Designing an antibody Fv against an EF-hand domain-containing protein

The target, an EF-hand domain-containing protein: MPKSNSIPISKQLSSIKALGKGSELEKAIATTILVYNSRAGNDGKMSKTEVKDLLHTQFQNFTQGQEAKPKYKELMKDLDEDSTGQMAFEDFMILLLSMTLMSDLFNEIRQTKNTK

The starting Fv, with its heavy chain (HC) and light chain (LC) each numbered sequentially: VH: EVQLQESGPSLVKPSQTLSLTCSVTGDTSRFIRWSWIRKFPGNKLEYMGYIRRKGSTAYHPSLKSRISITRDTSKNQHYLQLSSVTTEDTATYYCANGDLDYWGEGTLVTVSA VL: DIVLTQSPATLSVTPGDSVSLSCRASQSVDYFLHWYQQKSHESPRLLIKYAFLLESGIPSRFSGSGSGTDFTLSINSVETEDFGMYFCQQSYAIISTFGGGTKLEIK

Structure prediction before any mutation:
């Protein structure tokens, strides 16, 4: 049974010696790895059911308002149809890329750059 | 290295069913979808449809009444059946994964009396 | 049905020239637009995915840009092996569609 995260992520981050002078980006990646590992099984992978739960609990601002998009529906159907299938960290990050590329957040960030 | 190869007849008569096999070698553990694409004379490409790992399918609306995509996981193969063919179905047929980053070599199928 | 319109239909250039190929979508596809090269008697080869991500093994002279409805494939200093057909493809809809292609040929 993978260890439930009884220690807050913020404390886990501060205990990682390699992050002593880490950048915002390095800490963001470390947070992502810690959250993924807290959900992963003994094989280091997450079930697609766990992936879907993670998206809905940790990425609401990416998923909110996107439910009508064909791409979103296709990705959710892929997770639902293979719900006991396993997803490695690499595939999880690819899924996050797709969610990011369709999100309002990504578009708003790019519009801020383009309006200058 | 993932490799895909189409096989089947190169000549099919009108009104018959076109049947093609895609044989896949290599590690497909990350594939989500198995697909068929065709290229008509004149370089027009058409995504015909796909089958997911658990067997659900999606098909191009113009083909929906005539197309069937199936899979045999034990042989690592997926199949195309296109019924009631006409000369307009003459094309080079490709198999691929759903994201189209792995393609077969393609096989020309001519529909002619 | 998302129509992808590629222009120009044919582009004649001399090796060493830099070129841009256009793909316009009939509705927004966000970043779910991909570019392929197909040489005579070969299968399509993925060059660029998600509008701007260069596929592994593709030379850095290829690049992609755009989002929504307007996309560009750029080739900086065309080489002789670059001649052939170029297609865009959208993966936003459940069933993908392709553009009509741009033929890149030697002048």
């Amino acid at each position: 049974m993978p260890k439930s995260n009884s220690i807050p992520i913020s404390k886990q981050l501060s205990s990682i010696k390699a992050l002593g002078k880490g950048s915002e980006l390095e800490k963001a990646i470390a947070t992502t790895i810690l959250v993924y590992n807290s959900r992963a099984g003994n094989d280091g992978k997450m079930s697609k059911t766990e992936v879907k739960d993670l998206l809905h609990t940790q990425f609401q601002n990416f998923t909110q308002g996107q439910e009508a998009k064909p791409k979103y529906k296709e990705l959710m159907k892929d997770l639902d149809e293979d719900s006991t299938g396993q997803m490695a960290f690499e595939d999880f990050m690819i899924l996050l890329l797709s969610m990011t590329l369709m999100s309002d957040l990504f578009n708003e960030i790019r519009q801020t750059k383009n309006t200058k | 290295e993932v490799q895909l190869q189409e096989s089947g007849p190169s000549l099919v008569k009108p009104s018959q069913t076109l049947s093609l096999t895609c044989s896949v070698t290599g590690d497909t553990s990350r594939f989500i979808r198995w697909s068929w694409i065709r290229k008509f004379p004149g370089n027009k490409l058409e995504y015909m449809g796909y089958i997911r790992r658990k067997g659900s399918t999606a098909y191009h609306p113009s083909l929906k009444s005539r197309i069937s995509i199936t899979r045999d996981t034990s042989k690592n193969q997926h199949y195309l059946q296109l019924s009631s063919v006409t000369t307009e179905d003459t094309a080079t047929y490709y198999c691929a994964n759903g994201d189209l980053d792995y393609w077969g070599e393609g096989t020309l199928v001519t529909v002619s009396a | 049905d998302i129509v992808l319109t590629q222009s120009p239909a044919t582009l004649s250039v001399t090796p060493g020239d830099s070129v841009s190929l256009s793909c316009r979508a009939s509705q927004s596809v966000d970043y779910f637009l991909h570019w392929y090269q197909q040489k005579s008697h070969e299968s399509p080869r993925l060059l660029i995915k998600y509008a701007f991500l260069l596929e592994s093994g593709i030379p850095s002279r290829f690049s992609g840009s755009g989002s929504g409805t307007d996309f560009t494939l750029s080739i900086n200093s065309v080489e002789t092996e670059d001649f052939g057909m170029y297609f865009c493809q959208q993966s936003y809809a459940i069933i993908s569609t392709f553009g009509g292609g741009t033929k890149l040929e030697i002048k």

Every structure here is a computed model, and every verdict on binding is a prediction drawn from such models, not a measurement.

Round 1. Q: LC D30, in CDR-L1, forms a salt bridge with target K69. If we keep only swaps that improve predicted binding, does LC D30I qualify? A: It doesn't; predicted binding falls sharply, and the starting design remains the incumbent. The model cannot place the variant with confidence. Isoleucine cannot pair with a lysine's charge, and in this setting nothing seems to make up for the lost bridge.

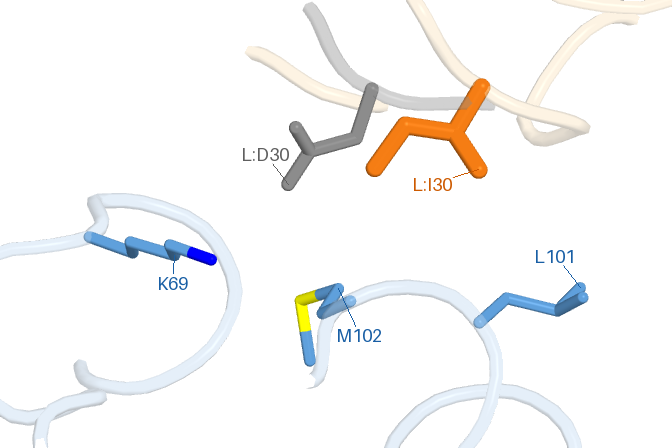
LC D30I beside target K69, L101 and M102, with the old side chain in gray, the new one in orange and the target's residues in blue. In every panel, a dashed line is a polar contact in that particular model; only those that persist from model to model count as bonds in the text.

Round 2. Q: HC S56, in CDR-H2, hydrogen bonds to target E81. Is the HC S56K variant predicted to retain less affinity than the incumbent? A: Yes, it is expected to retain less, and we drop it. No reliable binding geometry emerges. A lysine beside a glutamate sounds attractive, but it may be too long to replace serine's close hydrogen bond, and it brings more positive charge near target K77.

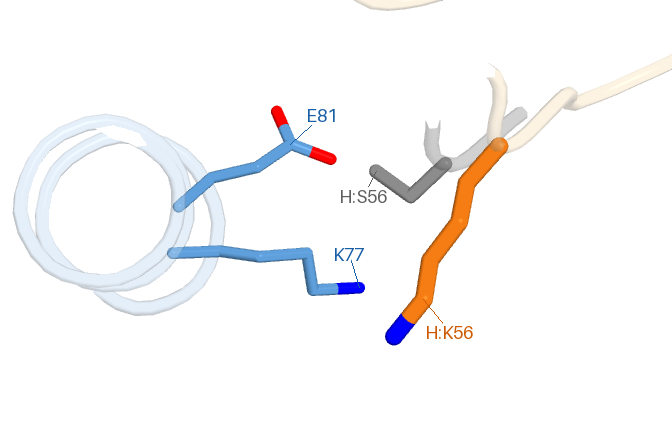
HC S56K with target K77 and E81.

Round 3. Q: LC Y31, in CDR-L1, rests against target L101, F106 and R110 and hydrogen bonds to that arginine. Does LC Y31T leave predicted affinity intact? A: No, it drops steeply, and the incumbent stays. The variant's placement is uncertain. Threonine keeps a hydroxyl but gives up the ring, so it probably lacks the reach and breadth to cover this largely hydrophobic patch.

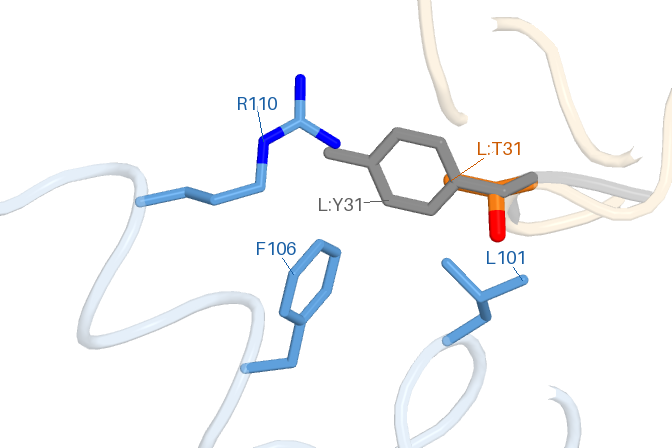
LC Y31T with target L101, F106 and R110.

Round 4. Q: HC R52, in CDR-H2, forms a salt bridge with target D78 and lies along target K77, despite their like charges. Does HC R52A earn a place by improving predicted binding? A: It doesn't; the prediction is far weaker, with no trustworthy model of the complex. Alanine removes the possible repulsion, but also the bridge and the packing, which appear to be worth much more.

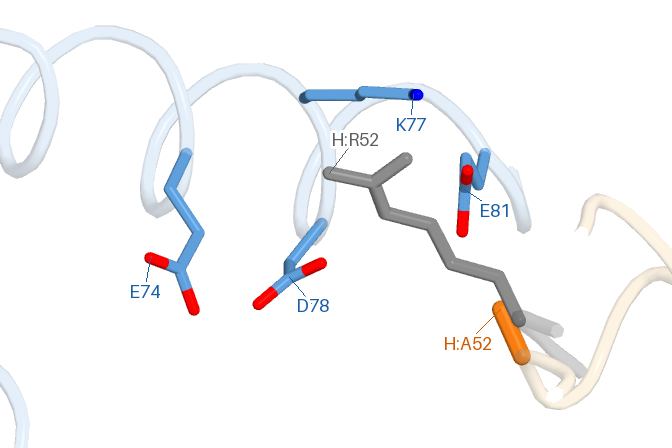
HC R52A with target E74, K77, D78 and E81.

Round 5. Q: LC Y92, in CDR-L3, packs against target K69 and P70, and its backbone hydrogen bonds to that of target K71. Does LC Y92I hold less predicted affinity than the incumbent? A: Yes, it holds less and is set aside. The model settles on no convincing arrangement. A backbone bond needs no particular side chain, so the likelier trouble is that isoleucine, branched close to the backbone, fills this space differently from a flat ring.

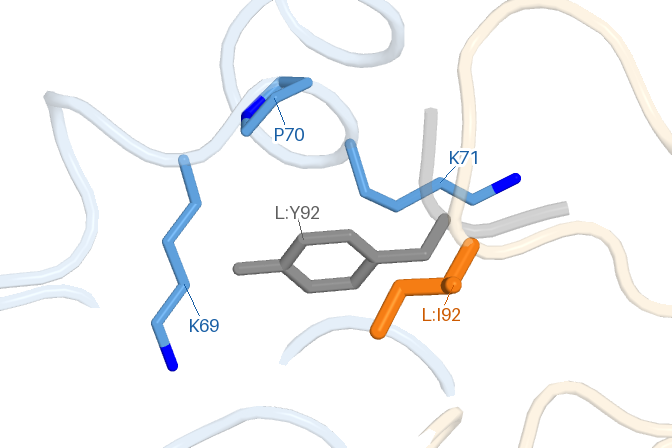
LC Y92I with target K69, P70 and K71.

Round 6. Q: In CDR-L3, LC S91 only grazes target K71, and LC I94 only grazes target P70 and E74. Do LC S91D and LC I94T together leave predicted affinity intact? A: Better than intact: it increases, and this becomes the incumbent. LC D91 makes a salt bridge and a backbone hydrogen bond with target K71, while LC T94 packs on target E74 and hydrogen bonds to it. Elsewhere, HC R30 gains a bridge to target E90 and LC Y92 settles against target K71. Both swaps give a charged target residue a suitable partner, which plausibly explains the gain, though we cannot divide the credit.

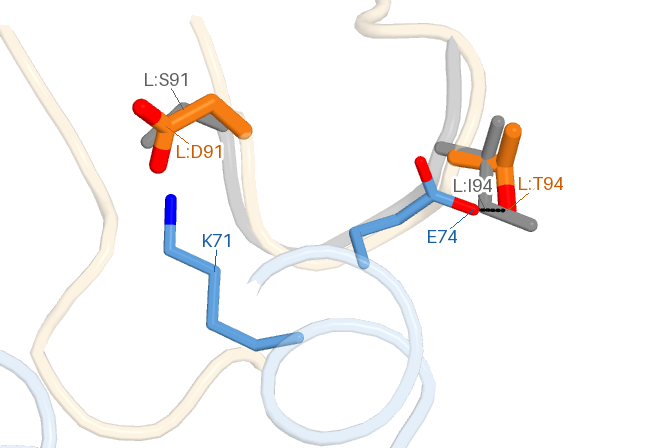
LC S91D and LC I94T with target K71 and E74.

Round 7. Q: HC R52 now bridges target E74 and D78 while lying along K77, and HC S56 still hydrogen bonds to target E81. Does HC R52K with HC S56A qualify as a predicted improvement? A: It doesn't; computed binding goes down a long way, and we keep the incumbent. The variant has no dependable placement. Lysine preserves the charge but lacks arginine's broad guanidinium group, which can engage two carboxylates at once, and alanine loses the hydroxyl. Either change could be responsible.

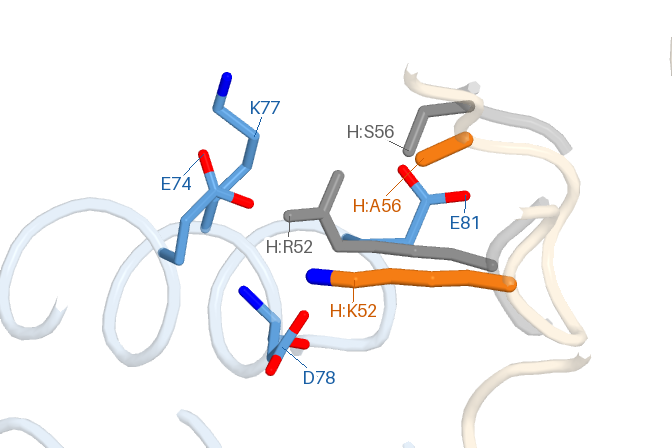
HC R52K and HC S56A, superimposed on the earlier design's pose, with target E74, K77, D78 and E81.

Round 8. Q: LC Y92 now packs against target K69, P70 and K71, keeping its backbone bond to K71. Is LC Y92L predicted to retain less affinity than the incumbent? A: Yes, much less, so the tyrosine stays. The model is unsure where this variant sits. In the incumbent's pose the ring spans three target residues, and a smaller aliphatic side chain may be unable to do that.

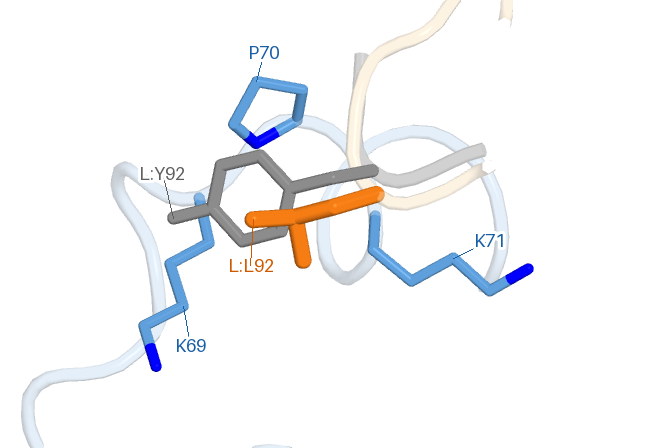
LC Y92L with target K69, P70 and K71.

Round 9. Q: HC R33, in CDR-H1, bridges target E74 and D78. LC D30 bridges target K69 and touches M102, while LC Y31 packs on target L101 and F106. Does the combination of HC R33K, LC D30I and LC Y31F leave predicted affinity intact? A: It actually raises it, giving us a new incumbent, and the Fv shifts on the target. LC I30 packs on target L101 and M102, and LC F31 on target L97, S98 and L101. HC K33 bridges only target E74. HC I32 gains packing on target D82, HC R52 a bridge to target E81, and HC R53 a backbone bond to that glutamate, while HC R30 leaves target E90 and D91. A more hydrophobic CDR-L1 seems to suit this helix face in the new pose. LC D30I fared badly alone in round 1, so its value apparently depends on its company, and no single swap can claim the gain.

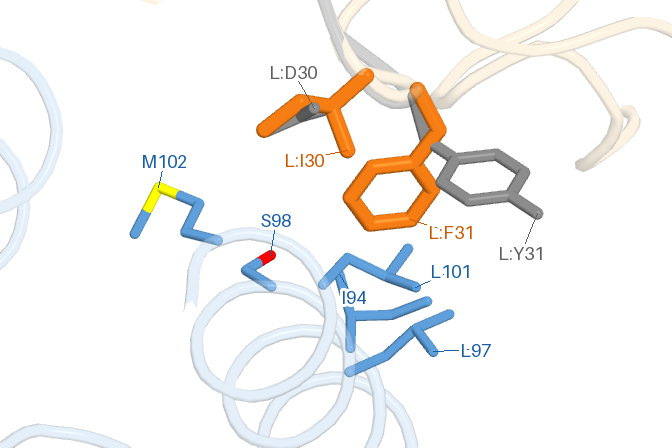
LC D30I and LC Y31F, with the earlier binder superimposed on the variant's pose, beside target I94, L97, S98, L101 and M102.

Round 10. Q: In the shifted pose, LC Y92 packs only against target K71. Does LC Y92L, tried on this incumbent, qualify by improving predicted binding? A: It qualifies; predicted binding goes up, and we carry it forward. Leucine packs on the same lysine, so the contacts alone do not explain the gain. The contrast with round 8 suggests that the ring became dispensable once it no longer covered target K69 and P70.

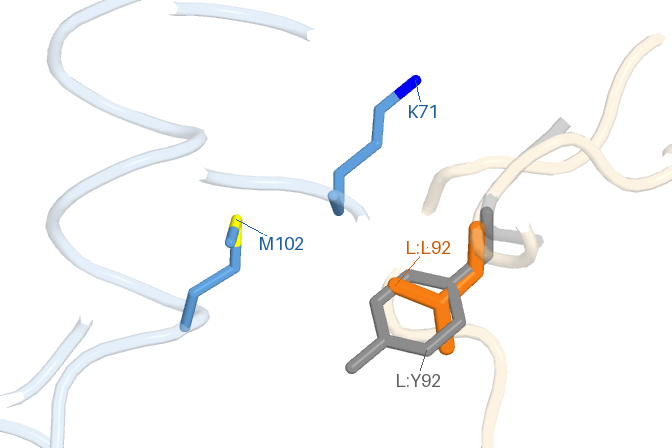
LC Y92L with target K71 and M102.

Round 11. Q: HC K54, in CDR-H2, packs against target E81, and LC D91 holds target K71 by a salt bridge and a backbone bond. Does HC K54I with LC D91E retain less predicted affinity than the incumbent? A: Yes, far less, and neither swap is kept. Both new residues preserve the old contacts, but HC R53 loses its backbone bond to target E81 and LC F31 loses touch with target L101. The longer glutamate may nudge the Fv out of position, or the acidic surface may miss the lysine's charge; this pair cannot tell us which.

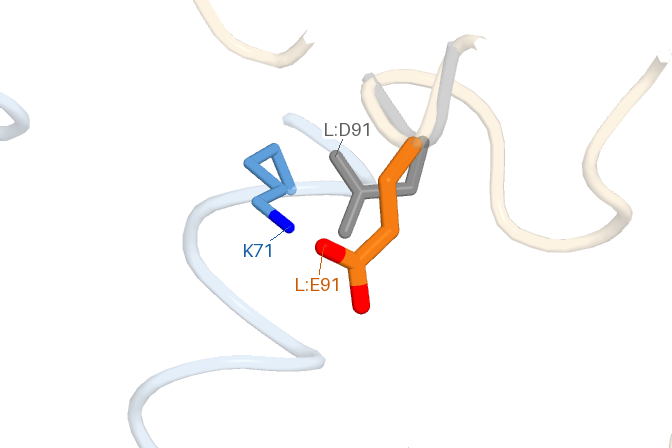
LC D91E with target K71.

Round 12. Q: HC R52 now bridges target E74, D78 and E81, hydrogen bonds to the E74 backbone, and packs along K77 and E81. LC T94 only brushes target P70 and E74. Do HC R52N and LC T94I leave predicted affinity intact? A: No, it drops heavily, and the incumbent stands. The modelled complex is unreliable. Short, neutral asparagine cannot span three acidic residues, which makes it the likelier culprit, although the return to isoleucine may contribute.

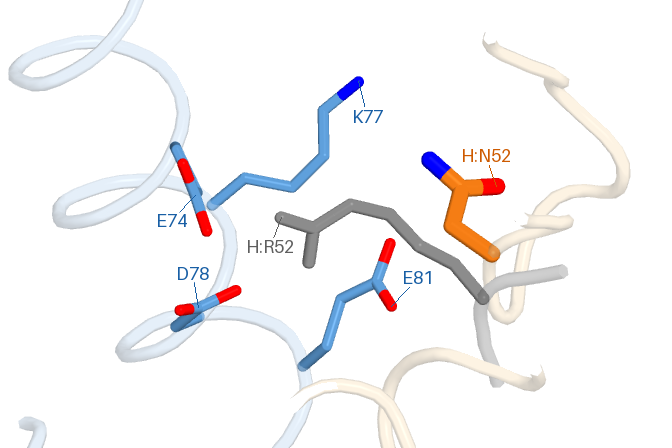
HC R52N with target E74, K77, D78 and E81.

Round 13. Q: LC Y50, in CDR-L2, packs on target I94. Is LC Y50M worth keeping for better predicted binding? A: It isn't; predicted binding goes down. Methionine makes only glancing contact with target I94 and S98. It is hydrophobic enough, but a thin, flexible chain probably offers a poorer packing surface than a rigid ring.

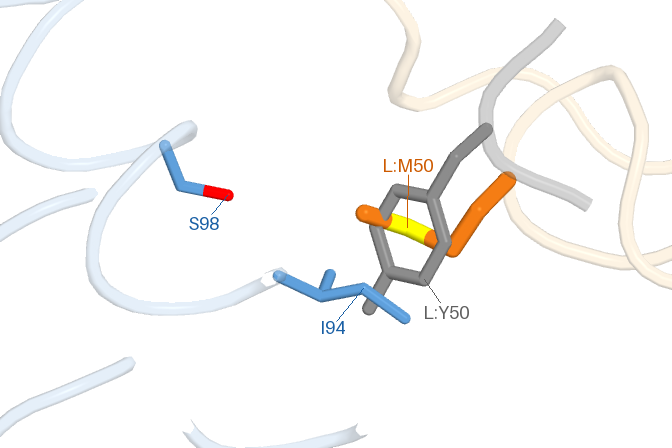
LC Y50M with target I94 and S98.

Round 14. Q: HC R30, in CDR-H1, bridges target D82; HC Y50, in CDR-H2, hydrogen bonds to target E74; and LC L92 packs on target K71. Does the variant with HC R30S, HC Y50W and LC L92T retain less predicted affinity? A: Yes, a great deal less, so the incumbent is unchanged. The serine finds no lasting partner, the tryptophan packs on target E74 without the hydrogen bond, and the threonine merely skims target P70 and K71. HC R53 also loses its backbone bond to target E81. HC R52 moves away from the like charge of target K77, but any relief seems outweighed by the combined losses.

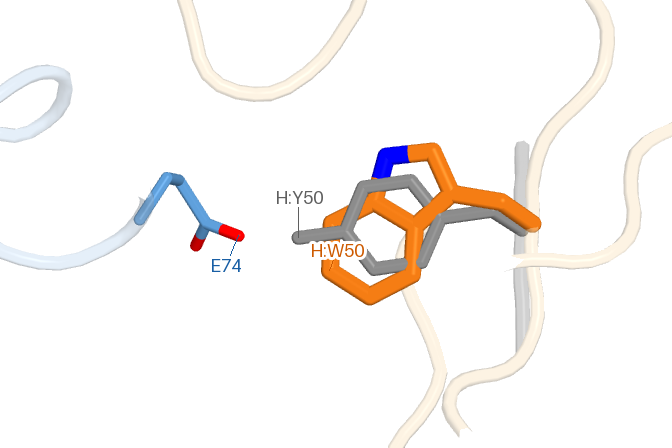
HC Y50W with target E74.

Round 15. Q: HC R52 still ties together target E74, D78 and E81, and LC T94 sits loosely by target P70 and E74. Do HC R52L and LC T94G leave predicted affinity intact? A: No, it falls sharply, and both are discarded. The model finds no credible docking. Leucine offers packing but nothing for the carboxylates, and glycine may loosen CDR-L3; the two effects cannot be separated here.

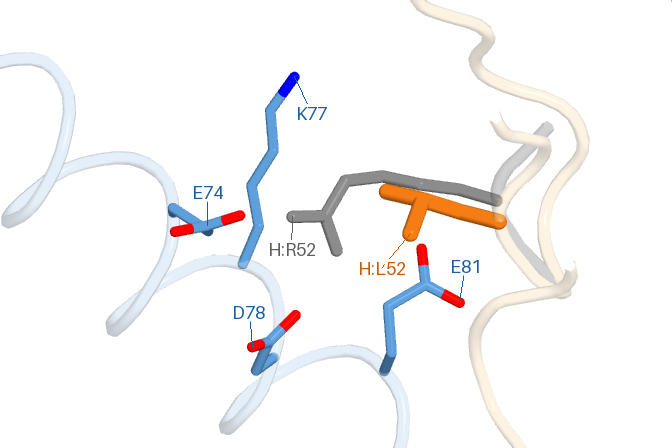
HC R52L with target E74, K77, D78 and E81.

Round 16. Q: HC R30 bridges target D82, its CDR-H1 neighbor HC I32 packs on target D78, E81 and D82, and LC L92 packs on target K71. Do HC R30H, HC I32H and LC L92Q together qualify as a predicted improvement? A: They don't; computed binding is far weaker, and the incumbent holds. HC H30 makes no stable contact, HC H32 keeps only target D78, and LC Q92 scarcely reaches target K71. Histidine is mostly uncharged at neutral pH, so it is a poor stand-in for arginine, but all three positions lose contact and may share the cost.

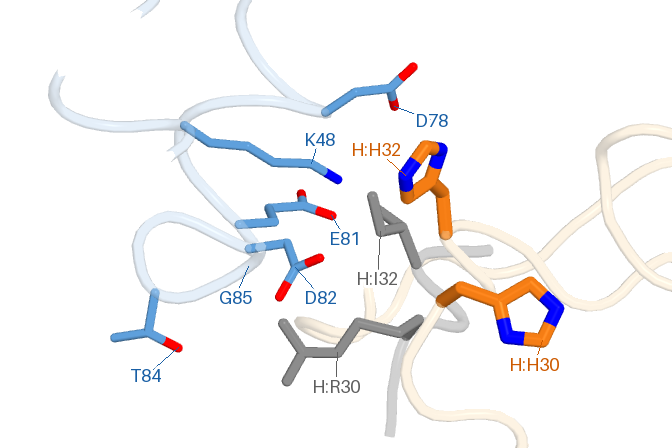
HC R30H and HC I32H with target K48, D78, E81, D82, T84 and G85.

Round 17. Q: HC R52 lies along target K77 and bridges target E74, D78 and E81. Does HC R52H alone retain less predicted affinity than the incumbent? A: Yes, far less, and the arginine stays. The variant cannot be positioned with any certainty. As with alanine, a lone swap here is enough to cause a large predicted loss, suggesting that this site needs arginine's reach, charge and multiple hydrogen bond donors.

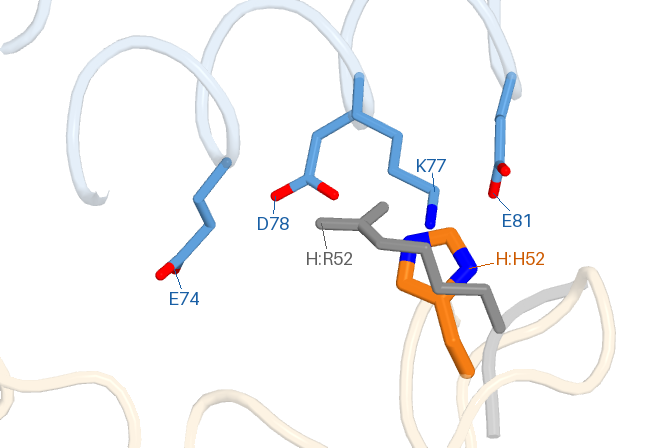
HC R52H with target E74, K77, D78 and E81.

The best design overall is the incumbent from round 10, carrying HC R33K and LC D30I, Y31F, S91D, Y92L and I94T. Its interface is modelled with confidence, and it is predicted to bind far better than the start.

Its sequence: VH: EVQLQESGPSLVKPSQTLSLTCSVTGDTSRFIKWSWIRKFPGNKLEYMGYIRRKGSTAYHPSLKSRISITRDTSKNQHYLQLSSVTTEDTATYYCANGDLDYWGEGTLVTVSA VL: DIVLTQSPATLSVTPGDSVSLSCRASQSVIFFLHWYQQKSHESPRLLIKYAFLLESGIPSRFSGSGSGTDFTLSINSVETEDFGMYFCQQDLATISTFGGGTKLEIK

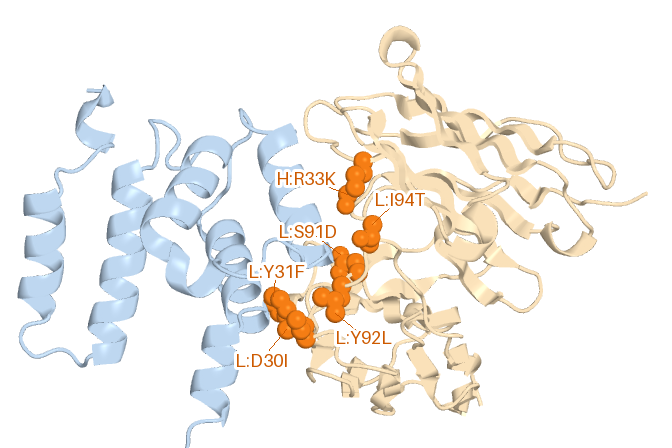
The whole final complex, with the target in pale blue, the binder in pale orange and the side chains that differ from the start as orange spheres.

What does this target want from a binder? Along its acidic stretch of E74, D78, E81 and D82, the predictions favor long, positive side chains. HC R52 is central, since every variant replacing it is predicted to bind far worse. Around it, HC K33 bridges target E74, HC R30 and HC R53 bridge target D82, HC Y50 offers a hydroxyl to target E74, and HC I32 and HC K54 supply packing.

On the target's helix face of I94, L97, S98, L101 and M102, the predictions favor hydrophobic and aromatic residues: LC I30, F31, F32, Y50 and L53. Target K71 is well served by a short acid at LC 91 and, in the final pose, leucine at LC 92.

The predictions argue against shortening or neutralizing HC R52, trading the rings at LC 31 and LC 50 for slimmer side chains, and assuming that any added lysine will suit an acidic neighbor. They also warn against judging a swap apart from its setting: LC D30I and LC Y92L each lower predicted binding in one background, yet both belong to the best design.